The target was phosphoribosyl-ATP pyrophosphatase from Methyloceanibacter.

Target sequence (residues cited without a prefix): MSKNALDRLAATIRERRTEAADKSYTRQLLDDPIKSAKKVGEEGVEVAIAATAQDRNALLQESADLLYHFLVLLESRNIALDEVCEVLEQRMGTSGLARDKGPAG

Starting antibody Fv (heavy chain H:, light chain L:, each numbered sequentially): VH: QVQLVQSGAEVKKPGSSVKVSCKASGGTLNVYFVSWVRQAPGQGLEYLGEVVALVDFTNYNKKFKGRVTITADKSTSTAYMELSSLRSEDTAVYYCARRQPKASPGSSSLEYWGQGTMVTVSS VL: DVVMTQSPLSLPVTLGQPASISCRSSQSLVDYIGDNLLNWFQQRPGQSPRRLIYKGSNRASGVPDRFSGSGSGTDFTLKISRVEAEDVGVYYCMQSLDRPLTFGQGTKLEIK

Folding the sequences together gives this model.
């Protein structure tokens, strides 16, 4: 369900690539991967402040902002959300076997 | 009420550096964006950059790249702006201003301003 | 960088009369949520800037209700319904959507 919302948001962001650049915040970020990357860093700072100095609602709002900008960054670099999820799934699948591969493995 | 207190006026020679401090009269600056803005005599306002001490985040206006360094000391809750290689056109009042995080009421704005620090660059 | 353009740059007004200041940005200031990230500041002679309006139309705490902000996207207006003597100063708009934060040139309000 939460992944479904992220998938829908990713699709919406992709569709916004055809919007007029002077009217679309998303399109401007999509056209400028460096600016998009800076926004992700800035939103990360907002999340850290919300988590340490603000309330639960502030943390929810800033977390949503971070996820939005993160998905825009991925799209600006032609990376699908599922590619990131595949990396995470591979890491989850190998964690229980670290002893069998040895401590360095 | 929050007041931002800045260090005193400075007279500097061309080629030298100046470091201006900014501290809240009550509370902490560590969890806020502290922005630096200057105003040359008879001129408008110009953003230099900002710092968030909590996470050592900085952002600079590229116009001043290489000459401005913005820092913070978490233990004293004090923000600093240092401008190097001073020129006569750097003569200005330098302000610090606190910005609320985006999710807070009044966010995205410079809500409290320091009293300003006059920096005069003359030979 | 987002360019902010104010007009007029000089605004003489008669006490008790309305005043209006325009601010235009080189790009839309609407974020993905729909908020207009445009701010207004007042700088009285010899003083630091003071926040008047944030997010296009929200009055800051302690700001008299004769000040109002309106507009969206790229075109914004600050209005003073009845100018008082203490309103003398320079008014600046500022966008806070993108870094660097950028200001308009300022509008000097004077009493005739």
């Amino acid at each position: 369900m939460s992944k479904n919302a992220l998938d829908r948001l990713a699709a919406t962001i992709r569709e916004r690539r055809t919007e007029a650049a002077d009217k679309s915040y998303t399109r401007q970020l999509l056209d400028d991967p460096i600016k998009s990357a800076k926004k992700v860093g800035e939103e990360g700072v907002e999340v850290a402040i919300a988590a340490t100095a603000q309330d639960r609602n502030a943390l929810l709002q800033e977390s949503a902002d971070l996820l939005y900008h993160f998905l825009v960054l991925l799209e600006s670099r032609n990376i699908a959300l599922d590619e990131v999820c595949e990396v995470l799934e591979q890491r989850m699948g190998t964690s229980g076997l670290a002893r069998d591969k040895g401590p360095a493995g | 009420q929050v007041q931002l207190v800045q260090s005193g006026a400075e007279v500097k020679k061309p080629g030298s550096s100046v470091k201006v401090s900014c501290k809240a009269s009550g509370g902490t600056l560590n969890v806020y964006f502290v922005s630096w803005v200057r105003q040359a005599p008879g001129q408008g306002l110009e953003y230099l950059g900002e710092v968030v001490a909590l996470v050592d985040f900085t952002n600079y206006n590229k116009k001043f790249k290489g000459r401005v360094t913005i820092t913070a000391d978490k233990s004293t809750s004090t923000a600093y702006m240092e401008l190097s290689s001073l020129r006569s056109e750097d003569t200005a009042v330098y302000y610090c201003a606190r910005r609320q995080p985006k999710a807070s009421p009044g966010s995205s704005s410079l809500e409290y301003w320091g009293q300003g620090t006059m920096v005069t660059v003359s030979s | 960088d987002v360019v902010m353009t104010q007009s007029p740059l000089s605004l003489p007004v008669t006490l008790g009369q309305p005043a209006s200041i325009s601010c235009r940005s080189s790009q839309s200031l609407v974020d993905y949520i729909g908020d207009n990230l445009l701010n207004w500041f007042q700088q009285r002679p010899g003083q630091s800037p003071r926040r008047l309006i944030y997010k296009g139309s929200n009055r800051a705490s302690g700001v008299p209700d004769r000040f109002s902000g309106s507009g969206s996207g790229t075109d914004f207006t600050l209005k003073i319904s009845r100018v008082e003597a203490e309103d003398v100063g320079v008014y600046y708009c500022m966008q806070s959507l993108d870094r660097p934060l950028t200001f308009g040139q300022g509008t000097k309000l004077e009493i005739k």

Nothing was measured experimentally; all structures and effects on binding were predicted by a model.

The first trial, H:Lys102Gly/L:Ile33Trp, was predicted to destabilize the complex relative to the starting design, which remained the incumbent, or best design so far. In CDR-H3, H:Lys102 had formed salt bridges with Glu43, Glu62 and Asp65, whereas glycine only grazed Glu62. The new tryptophan in CDR-L1 lay against Ala64 and hydrogen-bonded to Asp65, but this apparently did not offset the wider loss of contacts.

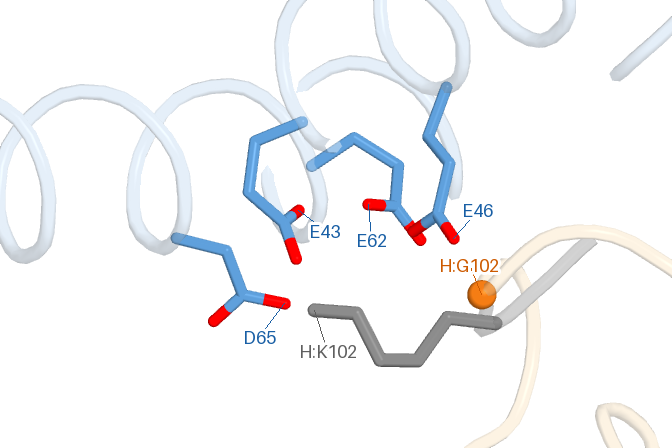
H:Lys102Gly, with the old side chain in gray, the new in orange, and target residues Glu43, Glu46, Glu62 and Asp65 in blue. In every panel, a dashed line is a polar contact in that particular model; the text counts only contacts that most of the models share.

In the second trial, H:Pro101Met/L:Tyr32Trp/L:Leu97Trp ranked about level with the incumbent and was not kept. The methionine added contact with Glu46, and L:Trp97 reached Gln28. Meanwhile, L:Trp32 no longer packed against Asp65 or His69, and H:Lys102 lost its salt bridge to Asp65, so gains and losses may have cancelled.

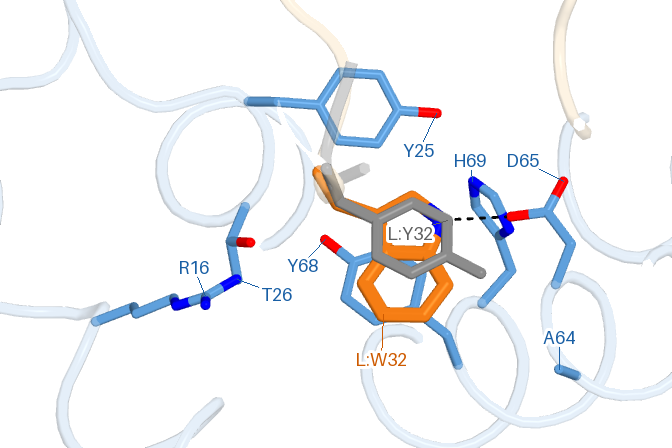
L:Tyr32Trp beside target Tyr25, Asp65, Tyr68 and His69.

The third trial, H:Val55Asp/H:Phe57Trp/L:Arg99Ala, left predicted binding essentially unchanged. In CDR-H2, the aspartate made little contact with the hydrophobic Val45, while the larger ring at H:57 extended to Glu42. Shortening L:Arg99 removed its salt bridge to Glu42, but H:Arg99 took up that partner, possibly in compensation. The starting design stayed in place.

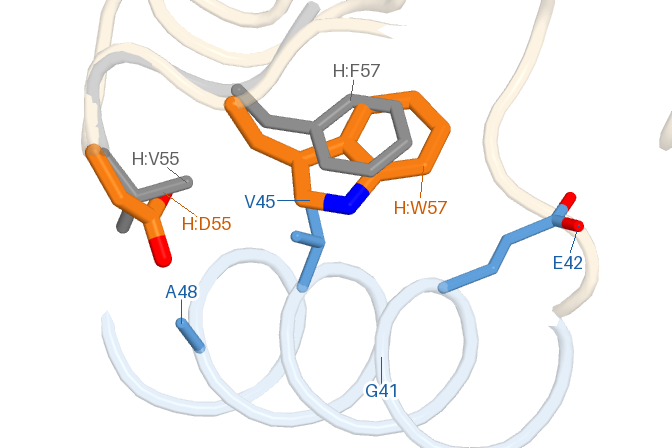
H:Val55Asp/H:Phe57Trp near target Glu42, Val45 and Ala48.

The fourth trial made L:Tyr32Trp alone, and it was predicted to stabilize the complex. Like the tyrosine, the tryptophan rested against Tyr25 and Tyr68 and hydrogen-bonded to Asp65, although packing with Asp65 and His69 was lost. The contacts alone therefore did not explain the gain; the broader indole may simply have fitted this aromatic patch better. This variant became the incumbent.

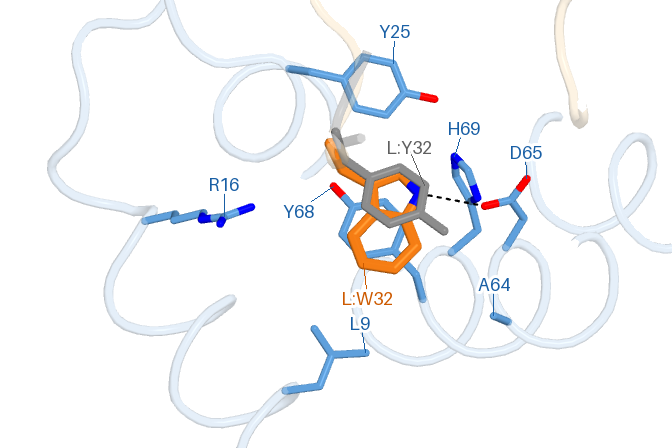
L:Tyr32Trp among target Tyr25, Ala64, Asp65, Tyr68 and His69.

With H:Pro105Asn/L:Trp32Met, in the fifth trial, the modelled interface deteriorated. Neither residue at H:105 made lasting contact with the target. Methionine at L:32 still touched Tyr25 and Tyr68, but it offered no aromatic ring and could not donate a side-chain hydrogen bond to Asp65, a plausible cause that the paired change did not isolate.

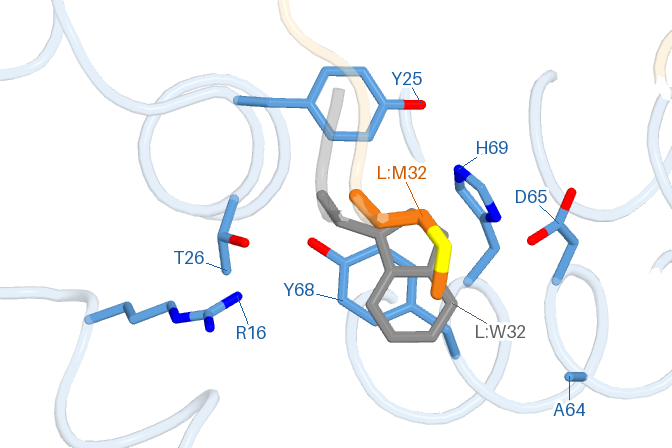
L:Trp32Met with target Tyr25, Asp65 and Tyr68.

The sixth trial, H:Phe33Tyr/L:Trp32Tyr, ranked about the same as the incumbent, which was retained. In CDR-H1, the added hydroxyl group accompanied a new hydrogen bond to Glu46, while the ring kept Ile49 and lost Val45. Because the light-chain substitution undid an earlier gain, the tie suggested that H:Tyr33 supplied a benefit of its own.

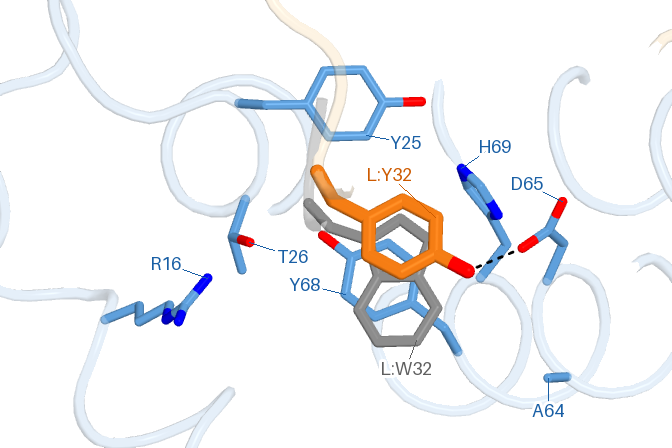
L:Trp32Tyr next to target Tyr25, Asp65, Tyr68 and His69.

H:Leu54Ile/H:Arg99Ser/L:Ser28Gly, the seventh trial, was predicted to diminish binding. In the incumbent, H:Leu54 lay against Ala48, Ile49 and Thr52; isoleucine, which branches closer to the backbone, held none of these contacts. The other replaced residues had only brushed the target, but L:Arg99 also lost its salt bridge and packing with Glu42. Either the hydrophobic or the ionic loss could have contributed.

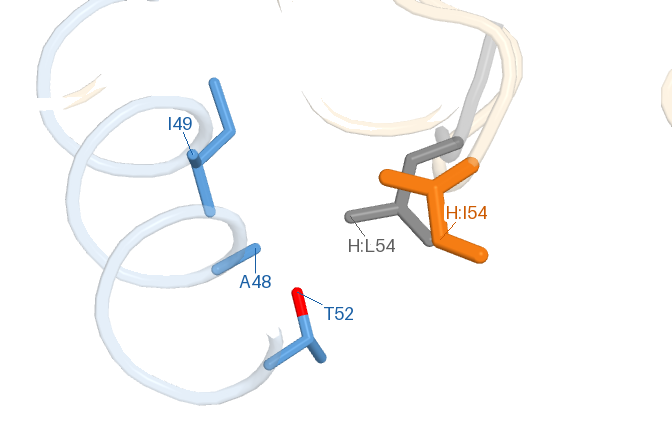
H:Leu54Ile opposite target Ala48, Ile49 and Thr52.

The eighth trial, H:Val31Leu/L:Asp31Tyr, made no appreciable difference to the ranking and was not carried forward. Leucine met Ala53 just as valine had. Where the aspartate had scarcely reached Tyr25, tyrosine packed against Tyr25, Asp65 and His69 and hydrogen-bonded to Asp65. However, L:Leu97 and L:Asp98 in CDR-L3 lost their polar links to Lys39, perhaps trading one part of the interface for another.

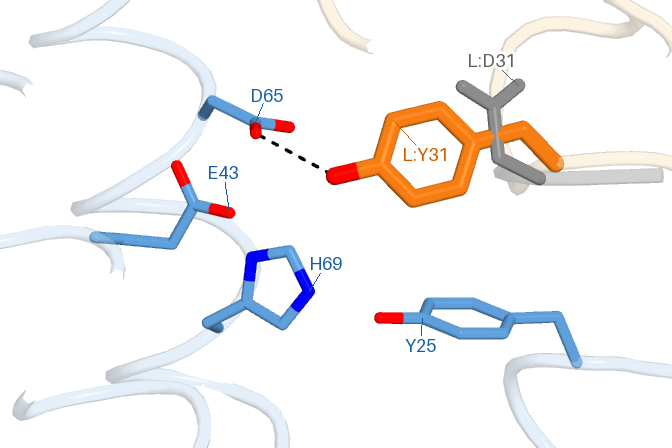
L:Asp31Tyr with target Tyr25, Asp65 and His69.

In the ninth trial, H:Arg99Asn/H:Gly106His/L:Asp98His ranked far worse. The heavy-chain positions had little or no target contact before or after. L:Asp98, by contrast, had formed salt bridges with Lys35 and Lys39, and histidine managed only a hydrogen bond to Lys35. Hydrogen bonds from L:Gln27 to Gln28 and from the L:Leu97 backbone to Lys39 also disappeared. Removing the negative charge beside these lysines was the likeliest explanation, though it was not tested alone.

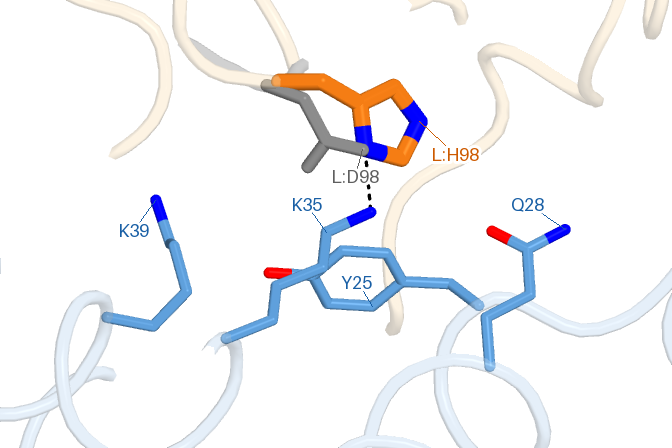
L:Asp98His near target Gln28, Lys35 and Lys39.

The tenth trial, H:Arg99Leu/H:Pro105Asn/H:Gly106Glu, was predicted neither to stabilize nor to destabilize the complex, and the incumbent stood. None of the new CDR-H3 residues engaged the target consistently. Glu42 lost its salt bridge with L:Arg99 but gained a hydrogen bond from H:Asn59, again suggesting that it could change partners at little cost.

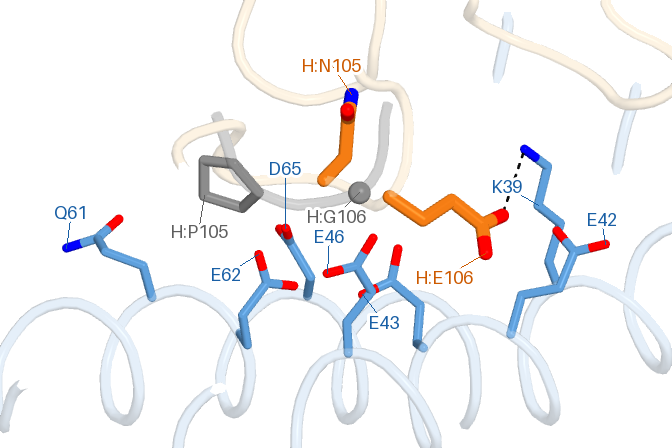
H:Pro105Asn/H:Gly106Glu with target Glu42, Glu43, Glu46 and Glu62.

The modelled interface deteriorated sharply in the eleventh trial, H:Phe57Ile/L:Leu97Phe/L:Arg99Asn. Previously, H:Phe57 had covered Val45, L:Leu97 had contacted Tyr25 and Lys39, and L:Arg99 had paired with Glu42. The variant could not be placed reliably on the target, so its contacts were unknown and the decline could not be assigned to any one substitution.

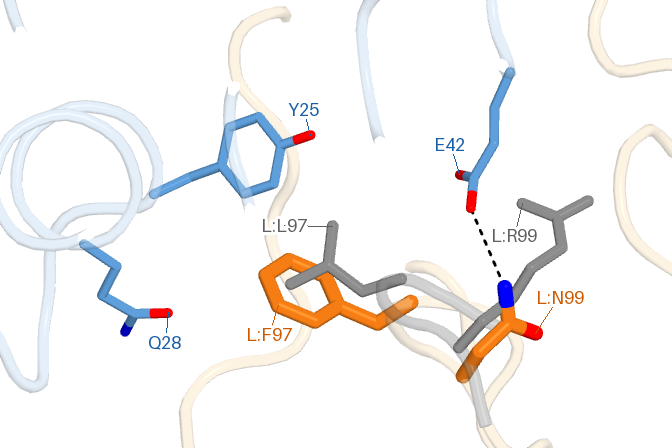
L:Leu97Phe/L:Arg99Asn with target Tyr25, Gln28 and Glu42.

H:Lys102Ser/H:Pro105Thr, the twelfth trial, ranked on a par with the incumbent and was set aside. Serine lightly touched Glu46 and Glu62, and H:105 stayed out of contact. In this comparison the incumbent's H:Lys102 showed no persistent contact either, unlike in the starting model. Its salt bridges may thus have been less dependable, and less necessary, than the first trial implied.

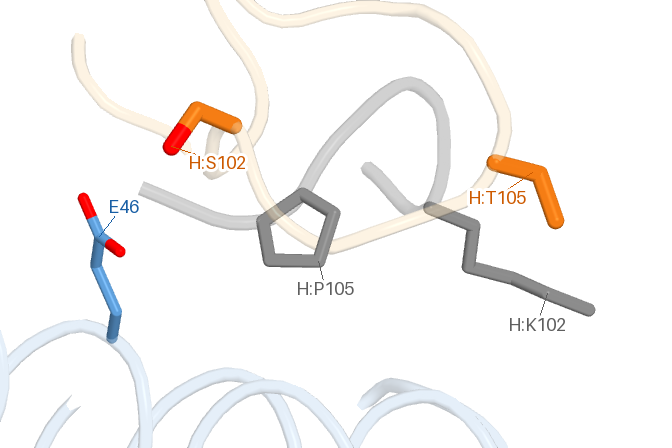
H:Lys102Ser/H:Pro105Thr near target Glu46, with the old binder superimposed on the new pose.

The thirteenth trial, H:Val55Ile/L:Trp32Tyr, was predicted to destabilize the complex. Isoleucine kept Val45 and added Ala48, while tyrosine regained His69 and preserved the hydrogen bond to Asp65. Since the fourth trial had favored tryptophan at L:32, the reversion probably carried a cost that the extra aliphatic contact did not repay.

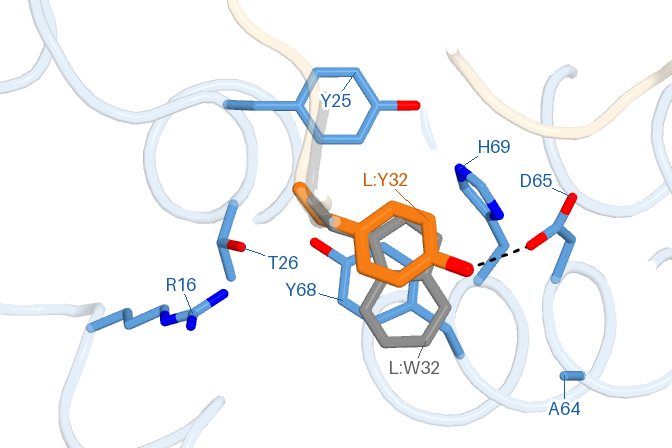
L:Trp32Tyr amid target Tyr25, Asp65, Tyr68 and His69.

In the fourteenth trial, H:Phe33Leu/H:Val55Ala ranked worse. The phenylalanine ring had spanned Val45, Glu46 and Ile49, but leucine made no stable contact, and alanine at H:55 hardly reached Val45. The CDR-L3 links to Lys39 were lost as well. The smaller side chains probably left the hydrophobic face of this target helix poorly covered.

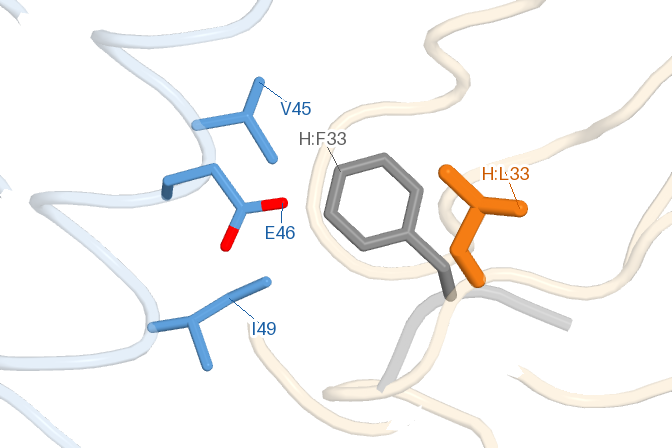
H:Phe33Leu facing target Val45, Glu46 and Ile49.

The fifteenth trial, H:Val31Asn/H:Phe33Tyr/H:Phe57Tyr, was predicted to boost binding. H:Asn31 and H:Tyr57 kept their predecessors' contacts with Ala53 and Val45, respectively. H:Tyr33 preserved the ring's packing and added a hydrogen bond to Glu46, while H:Val55 shifted from Val45 to Ala48. That hydrogen bond was a plausible contributor, consistent with the sixth trial, although the substitutions were not separated here. All three passed into the new incumbent.

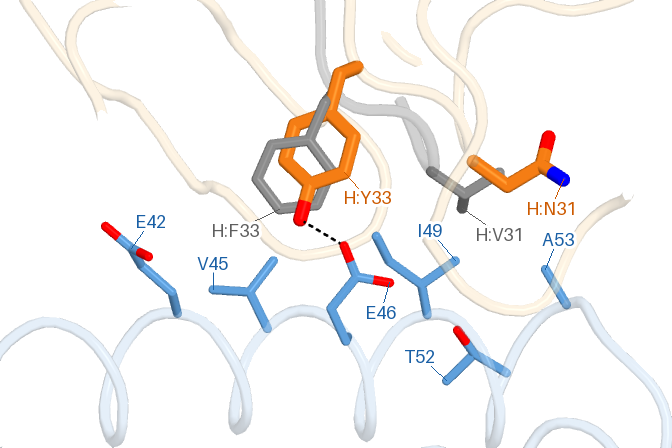
H:Val31Asn/H:Phe33Tyr along target Val45, Glu46, Ile49 and Ala53.

With H:Val52Ser/L:Leu37Trp, in the sixteenth trial, the modelled interface improved. Serine largely gave up the valine's contact with Ile49, while H:Leu54 and H:Val55 gained packing against that residue. The smaller side chain may have let CDR-H2 settle differently on the helix. Neither residue at L:37 made sustained target contact, but an indirect contribution could not be excluded. Both substitutions were kept.

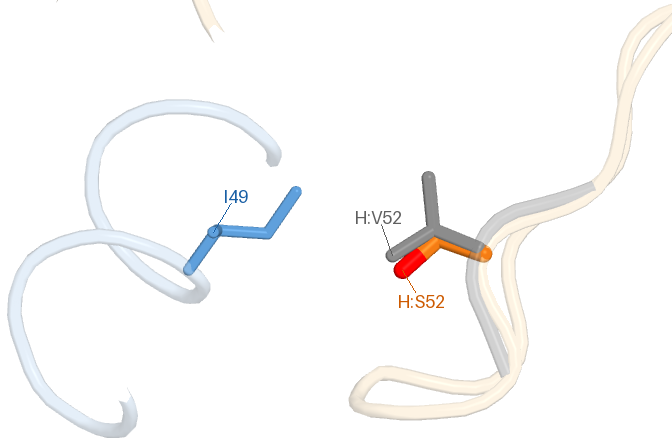
H:Val52Ser beside target Ile49.

The best design overall thus carried H:Val31Asn/H:Phe33Tyr/H:Val52Ser/H:Phe57Tyr/L:Tyr32Trp/L:Leu37Trp. It ranked far better than the starting design, and its interface was predicted with confidence.

Final sequence: VH: QVQLVQSGAEVKKPGSSVKVSCKASGGTLNNYYVSWVRQAPGQGLEYLGEVSALVDYTNYNKKFKGRVTITADKSTSTAYMELSSLRSEDTAVYYCARRQPKASPGSSSLEYWGQGTMVTVSS VL: DVVMTQSPLSLPVTLGQPASISCRSSQSLVDWIGDNWLNWFQQRPGQSPRRLIYKGSNRASGVPDRFSGSGSGTDFTLKISRVEAEDVGVYYCMQSLDRPLTFGQGTKLEIK

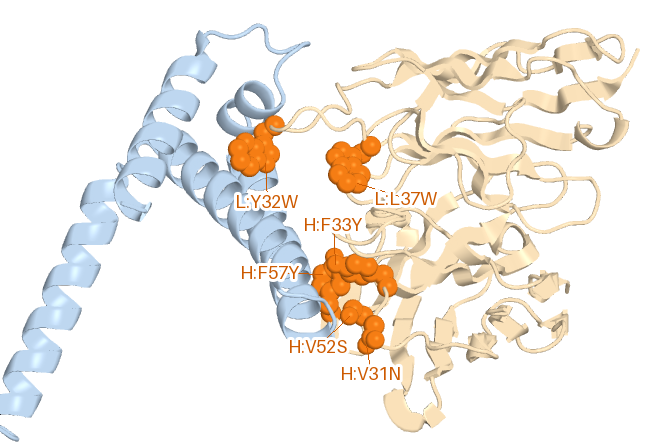
The whole final complex, with the target in pale blue, the binder in pale orange and side chains that differ from the start as orange spheres.

Taken together, the predictions favored a heavy chain that covered the helical face formed by Val45, Ala48 and Ile49, using aromatic rings at H:33 and H:57 and aliphatic side chains at H:54 and H:55. Tyrosine suited H:33, apparently because it combined this packing with a hydrogen bond to Glu46, and a small residue at H:52 was compatible with the arrangement. In the light chain, the clearest preference was for tryptophan at L:32, against Tyr25 and Tyr68 and hydrogen-bonded to Asp65.

Complementary charges completed the modelled interface. An acidic L:98 faced Lys35 and Lys39, beside the L:Leu97 contacts with Tyr25 and Lys39. H:Lys102 met Glu43 and Asp65, with H:Ala103 and H:Ser104 hydrogen-bonding to Glu62 and Gln54, respectively. The basic residues at H:102, H:99 and L:99 appeared less essential, as each was replaced in some variant without a net penalty.

The changes to avoid, all inferred from combined substitutions, were neutralizing L:Asp98, exchanging the rings at H:33, H:57 or L:32 for nonaromatic side chains, altering the branching of H:Leu54, and placing glycine at H:102. Added contacts did not reliably improve the ranking, particularly when existing polar interactions were lost elsewhere.